Designing a minibinder against a bacterial DUF47 domain-containing protein

The binder covered a broad, mostly helical surface of its target, a bacterial DUF47 domain-containing protein. This surface was rich in acidic side chains, interspersed with histidines, basic residues and small nonpolar patches. All structures and effects on binding described here were computed, and none was measured.

Target sequence: MVQFRSFSRSKKFFEMFSEAARNVHQGAKALDQMLHDFRGSADQWRAVEEYEHEGDKITHRIIQTLHQSSMTPGDREDIHKLAATLDDVLDLIEGAAFRMAMYKVAQPTPDAIRLAAVIVRCTEQIVLGVSALPDVDRIQPHCIEINRLENEADEISRAAIAALFTREAAPLDVIKWKEIYETMETATDRGEDVANLLEEIVLKRS

Starting binder sequence: SLDDLADLSDEEFRARSKVEMRAIRERWRAETAPQRAFLKANVPPNFALSLEQRRAIFQGFQENPELYAGLTPDEVLEKLAQ

Computed backbone of the complex, before any changes:
Amino acid sequence: MVQFRSFSRSKKFFEMFSEAARNVHQGAKALDQMLHDFRGSADQWRAVEEYEHEGDKITHRIIQTLHQSSMTPGDREDIHKLAATLDDVLDLIEGAAFRMAMYKVAQPTPDAIRLAAVIVRCTEQIVLGVSALPDVDRIQPHCIEINRLENEADEISRAAIAALFTREAAPLDVIKWKEIYETMETATDRGEDVANLLEEIVLKRS
Amino acid sequence: SLDDLADLSDEEFRARSKVEMRAIRERWRAETAPQRAFLKANVPPNFALSLEQRRAIFQGFQENPELYAGLTPDEVLEKLAQ
Repeated sequence: MVQFRSFSRSKKFFEMFSEAARNVHQGAKALDQMLHDFRGSADQWRAVEEYEHEGDKITHRIIQTLHQSSMTPGDREDIHKLAATLDDVLDLIEGAAFRMAMYKVAQPTPDAIRLAAVIVRCTEQIVLGVSALPDVDRIQPHCIEINRLENEADEISRAAIAALFTREAAPLDVIKWKEIYETMETATDRGEDVANLLEEIVLKRS
Repeated sequence: SLDDLADLSDEEFRARSKVEMRAIRERWRAETAPQRAFLKANVPPNFALSLEQRRAIFQGFQENPELYAGLTPDEVLEKLAQ
């Protein structure tokens, strides 16, 4: 008789997801560092891309481990969702770094610097929320803060985009900065998806 | 499925997994869109729902989304408490 293990009780998966979340946070810090010592070079973008690449390796290990384990269909689905959602946050962080390097922007704007700081705080809360699995009472404060940070990023990005049109910035700069701001805000929106998913995972088991 | 990619090399996994992961995210977001839209429109950012309340909202919307159309957060929570 095969004994199924709950995802919420598996220390191995908690450790791998904590590793994945810490890697996302490191990617966010690399983006923030790029903006504070900005040269717009391919090597600054590649520093962020390396974390995205490492994230893919961590995800692959999670899926290999899952393939070899006896989990319920519901637990498999939750592991897939969490892996895919963490991957998306990091992909968007890397996408922001890519655009800043490849679109030949001269300097980061004050709003881009503020958005990067929000992303660092958001991904820090993701690490804390993932590390608290499966304890709902420890997870919930971090999910609340992630939601607040996403609202902050939405406000910053919307105001920054509106300012591009109000001051009638050159059309190419409008295209570049609108796309960069939207990518950065979307990263926090996907961070909010991680928070919602963490809550869904613990609710199923409570 | 993402599980079908388990035995690939890291390089092949990286190349092929993004499509599978996007499909998973898009399906989950579509399935939860009414609940997420309700919470965003009706629950203030600084307001924390209990796990029981949040569970009831997600289950209620999944089963009978039309029952909650047009209700305020307080009305939904009262209805779910019944």

The 82-residue binder began with its first helix against target H60, I63, H67 and H80. Its long second helix crossed the acidic surface around target D87 and D193, while its third and fourth helices reached target I144, E199 and L203. Each variant was made by substitution in the template, meaning the best binder so far, and was compared with it.

1. Q35→W, in the second helix, made the design more likely to bind, by the model. The glutamine had made no lasting contact, whereas the tryptophan reached target L203, probably giving that leucine a broad nonpolar partner. Nearby contacts also shifted: binder L39 met target N196 and binder K40 hydrogen-bonded to target N151, while binder P45, A48 and L49 lost contacts. This variant became the template.

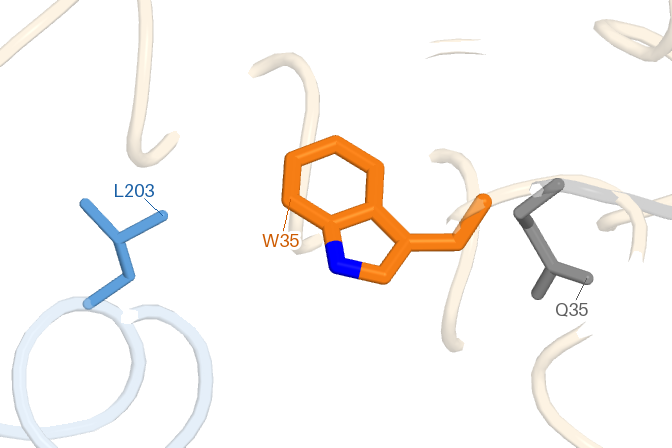
Q35→W is shown near target L203, with the old side chain gray, the new one orange and the target residue blue. In every panel, a dashed line is a polar contact in that particular model; only those that persist from model to model count as bonds in the text.

2. A6→F in the first helix and F47→Y in the third together raised the predicted likelihood of binding. Like the alanine, F6 lay against target I63 and H67 and made backbone hydrogen bonds to target H60 and Q64, but it offered more surface for packing. Y47 stayed on target Q140 and I144 and added packing and a hydrogen bond with target E199. This comparison alone could not divide the credit, and both substitutions were carried forward.

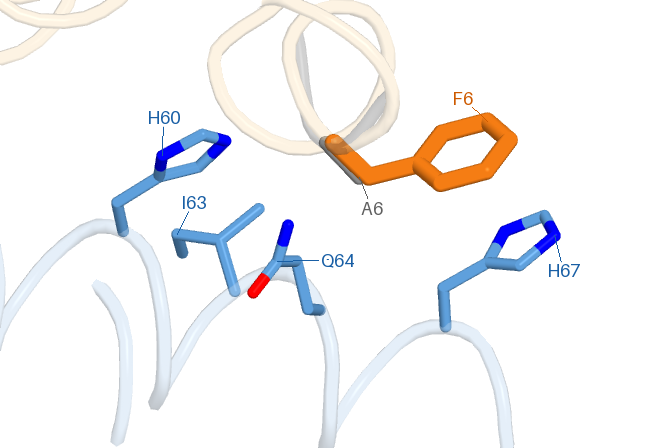
A6→F is shown with target H60, I63, Q64 and H67.

3. With W35→R, the model judged binding far less likely. In the current template, the tryptophan lay across target N196, E199 and E200. Arginine replaced that packing with a salt bridge to E200, and neighbouring binder R36 and L39 came away from target N196. Even beside acidic residues, a broad ring apparently served better than a complementary charge. W35 was kept.

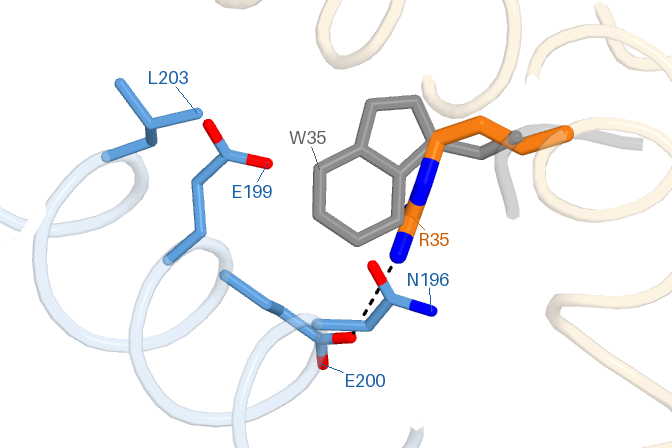
W35→R is shown with target N196, E199, E200 and L203.

4. W28→V, in the middle of the second helix, left the design much less likely to bind in the model. Tryptophan had spanned target K81, D193, N196 and L197 and hydrogen-bonded to target E200. Valine still touched K81, D193 and L197, but it fell short of N196 and had no side-chain donor for the hydrogen bond. The lost reach and polar contact probably explained the decline, and the template stood.

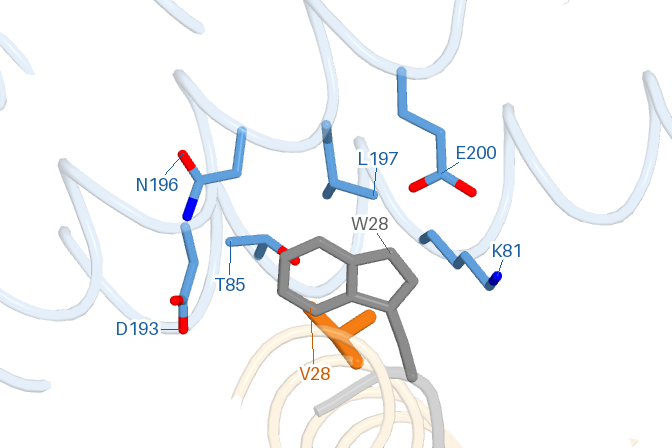
W28→V is shown with target K81, D193, N196, L197 and E200.

5. After R25→W, the predicted chance of binding was about the same. This second-helix arginine had formed salt bridges with target D87 and D88, hydrogen-bonded to the backbone of target A84 and rested against that stretch of helix. Tryptophan instead leaned on target R190 and hydrogen-bonded to target D193. One set of interactions may have compensated for the other. The substitution was not adopted.

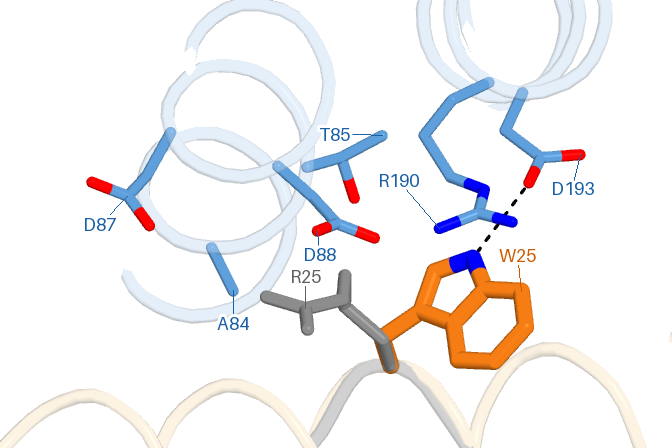
R25→W is shown with target A84, D87, D88, R190 and D193.

6. Pairing F6→A with F58→R made binding far less likely, according to the model. Alanine kept the same partners at position 6, though with a smaller side chain. In the fourth helix, F58 had lain against target E200, L203 and K204, and arginine exchanged this packing for a salt bridge to E200. Removing either ring could have been costly, and both phenylalanines stayed in the template.

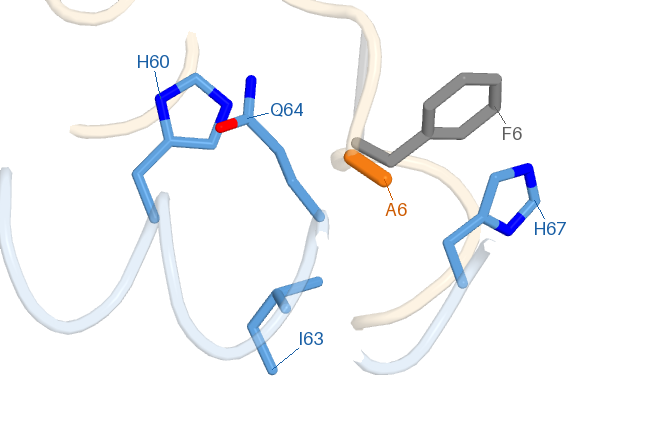
F6→A is shown with target H60, I63, Q64 and H67.

7. D3→Q and S9→T together left the modelled likelihood of binding essentially unchanged. In the first helix, glutamine gave up the aspartate's salt bridge to target R76 but kept a hydrogen bond to target H80. It also touched target L66 and hydrogen-bonded to the backbone of target I63, perhaps an even trade. Binder loop position 9 only grazed target H60 with either side chain. Neither substitution was retained.

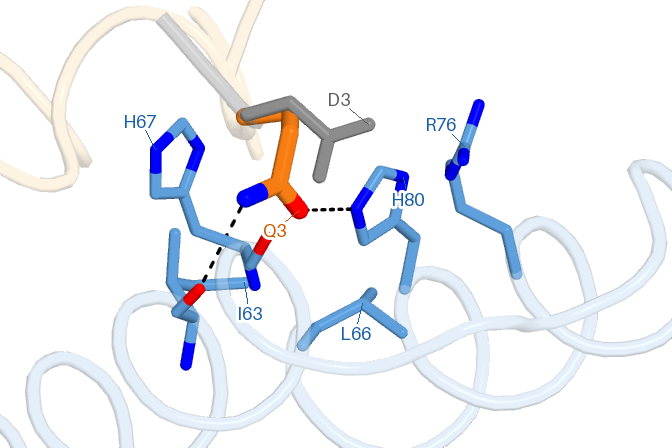
D3→Q is shown with target I63, L66, H67, R76 and H80.

8. The reversal Y47→F gave a variant about as likely to bind as the template, by the model. Without the hydroxyl, the hydrogen bond to target E199 disappeared. The ring still sat against target Q140, I144 and E199, however, and the residue gained contact with target C143 and a backbone hydrogen bond to Q140. The hydroxyl thus seemed dispensable, which pointed to A6→F as the main source of the gain in variant 2. The template kept Y47.

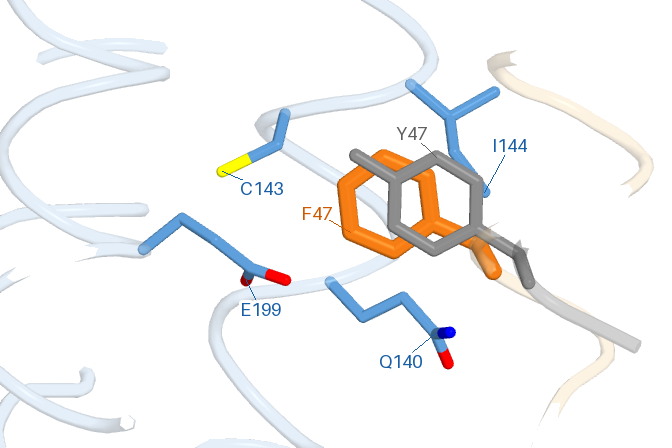
Y47→F is shown with target Q140, C143, I144 and E199.

9. F58→S sharply lowered the computed likelihood of binding. The small, polar serine kept none of the ring's contacts with target E200, L203 and K204, and binder R36, L39 and K40 also lost contacts. The phenyl ring probably mattered because it covered the leucine and the hydrocarbon portions of the charged side chains beside it. Its removal might therefore have been enough to explain variant 6 as well. F58 remained.

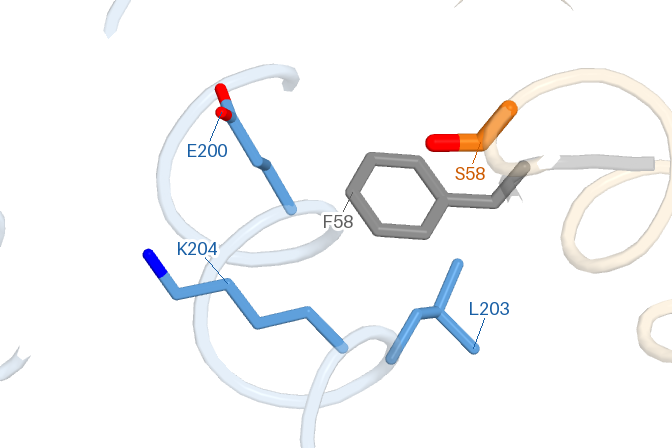
F58→S is shown with target E200, L203 and K204.

10. The variant carrying D3→F and F58→I was predicted to be far less likely to bind. Phenylalanine at position 3 lost the polar links to target R76 and H80 and found no stable replacement. Isoleucine at position 58, although nonpolar, failed to hold the patch around target L203, suggesting that shape and reach mattered there as well as hydrophobicity. The two effects could not be separated, and the variant was discarded.

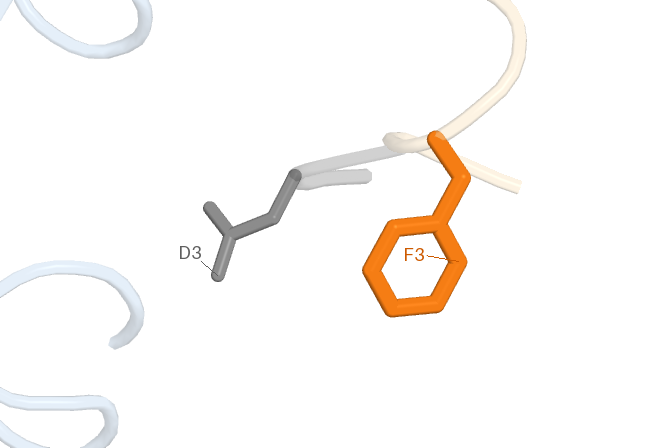
D3→F is shown with the old binder laid onto the new pose and no target residue near enough to draw.

11. F13→T with K18→R, both early in the second helix, greatly reduced the chance of binding in the model. F13 had covered target T59, H60 and I63, while K18 had formed salt bridges with target E52, D56, D87 and D91. The variant could not be placed reliably on the target, so its contacts were unknown. Threonine may have removed needed packing, or the bulkier arginine may have fitted the acidic cluster poorly. The template was unchanged.

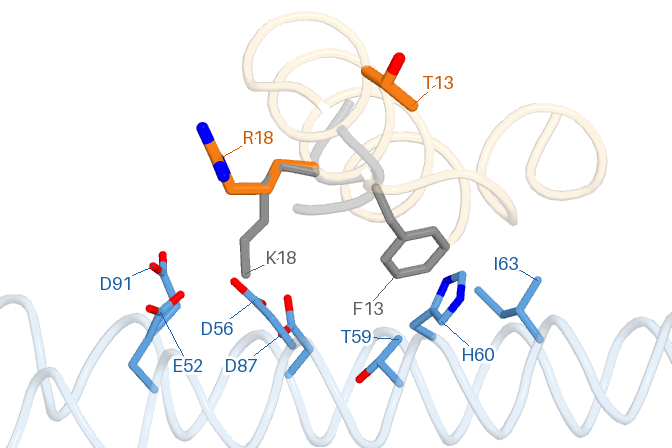
K18→R and F13→T are shown with target E52, D56, T59, H60, I63, D87 and D91.

12. Binding became much less likely, by the model, with S17→A and I24→Y. Both lay in the second helix, where position 17 had no persistent target partner before or after. I24 had fitted against target H80, K81 and A84, but tyrosine lost A84, and binder K18 lost its salt bridge to target D87. The larger ring may have displaced the helix, although an effect of S17→A could not be excluded. Neither was kept.

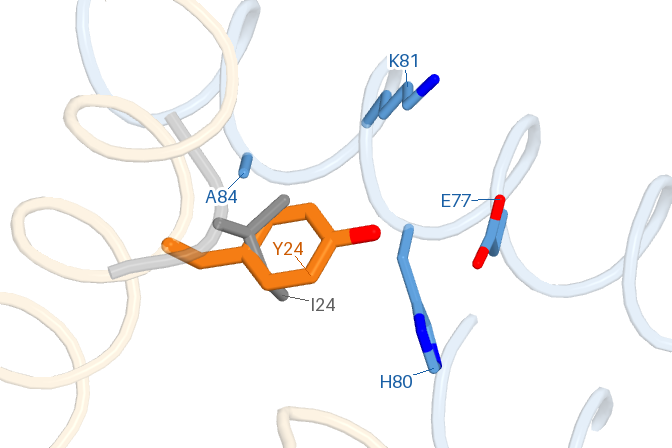
I24→Y is shown with target E77, H80, K81 and A84.

13. N46→H, in the third helix, yielded a design that the model found more likely to bind. Asparagine had not engaged the target consistently, whereas histidine hydrogen-bonded to target E199. Binder Y47 gave up its own hydrogen bond to that glutamate but gained contact with target C143, and binder P44 settled against target I144. Histidine plausibly supplied a better-placed donor while letting this helix pack more closely. The variant became the template.

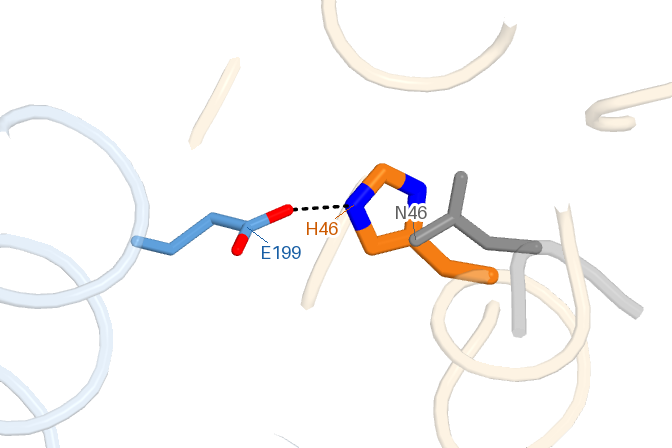
N46→H is shown with target E199.

14. Y47→R combined with L51→A was less likely to bind, in the model's estimate. Arginine retained the tyrosine's packing with target Q140 and I144 but not with C143 and E199. In the fourth helix, alanine only brushed target V136, on which leucine had rested. Both substitutions thinned the packing at this end of the interface, so either could have contributed. Both were dropped.

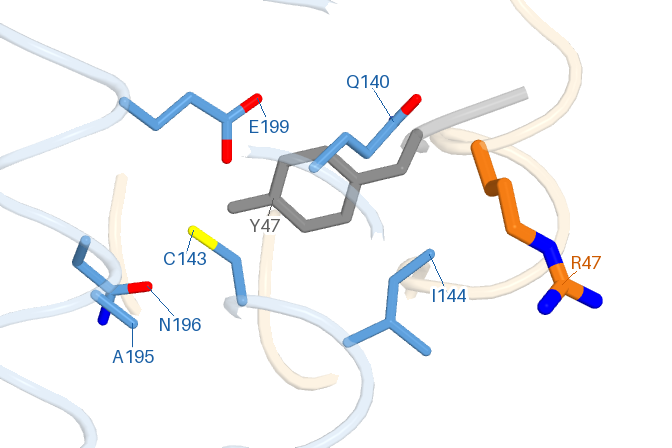
Y47→R is shown with target Q140, C143, I144 and E199.

15. F6→T caused a large fall in the predicted likelihood of binding. Threonine preserved the backbone hydrogen bonds to target H60 and Q64 and still touched target I63, Q64 and H67, so its own contacts did not explain the result. Elsewhere, binder F13 lost target I63 and binder W35 lost some packing. Taken with the alanine variants, this suggested that a large aromatic side chain seated the first helix better than a small one. F6 was retained.

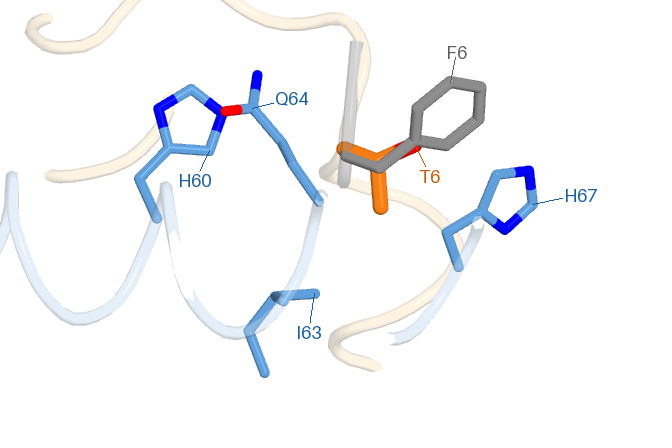
F6→T is shown with target H60, I63, Q64 and H67.

The best design overall was variant 13, which carried A6→F, Q35→W, N46→H and F47→Y. By the model, it was far more likely to bind than the starting design, and its interface was predicted with confidence.

Final binder sequence: SLDDLFDLSDEEFRARSKVEMRAIRERWRAETAPWRAFLKANVPPHYALSLEQRRAIFQGFQENPELYAGLTPDEVLEKLAQ

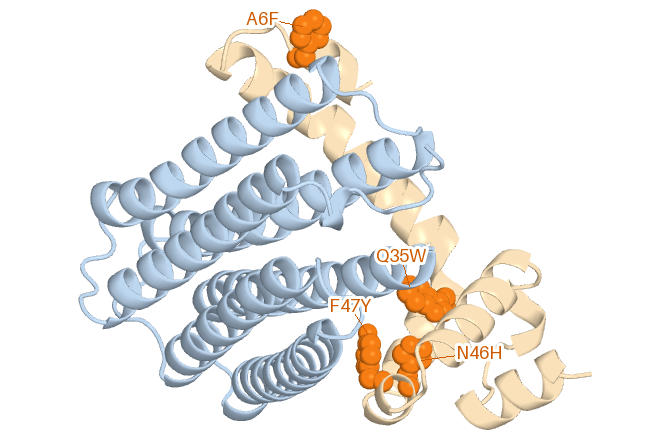
The final complex is shown with the target pale blue, the binder pale orange and the side chains that differ from the start as orange spheres.

Despite this target's many charges, the predictions favored aromatic packing. They preferred binder F6 against target I63 and H67, and binder W28, W35 and F58 along the target helix running from D193 to K204. They also favored binder H46 as a hydrogen-bond partner for target E199, beside either tyrosine or phenylalanine at binder position 47.

Support for keeping the binder's nonpolar F13, I24 and L51, and K18 at the acidic cluster, came only from paired substitutions and was less certain. Binder position 25 tolerated tryptophan, and positions 3 and 9 tolerated a pair of polar replacements. Above all, the predictions argued against shrinking the rings at binder positions 6, 28 and 58, or trading aromatic packing for a salt bridge to target E200.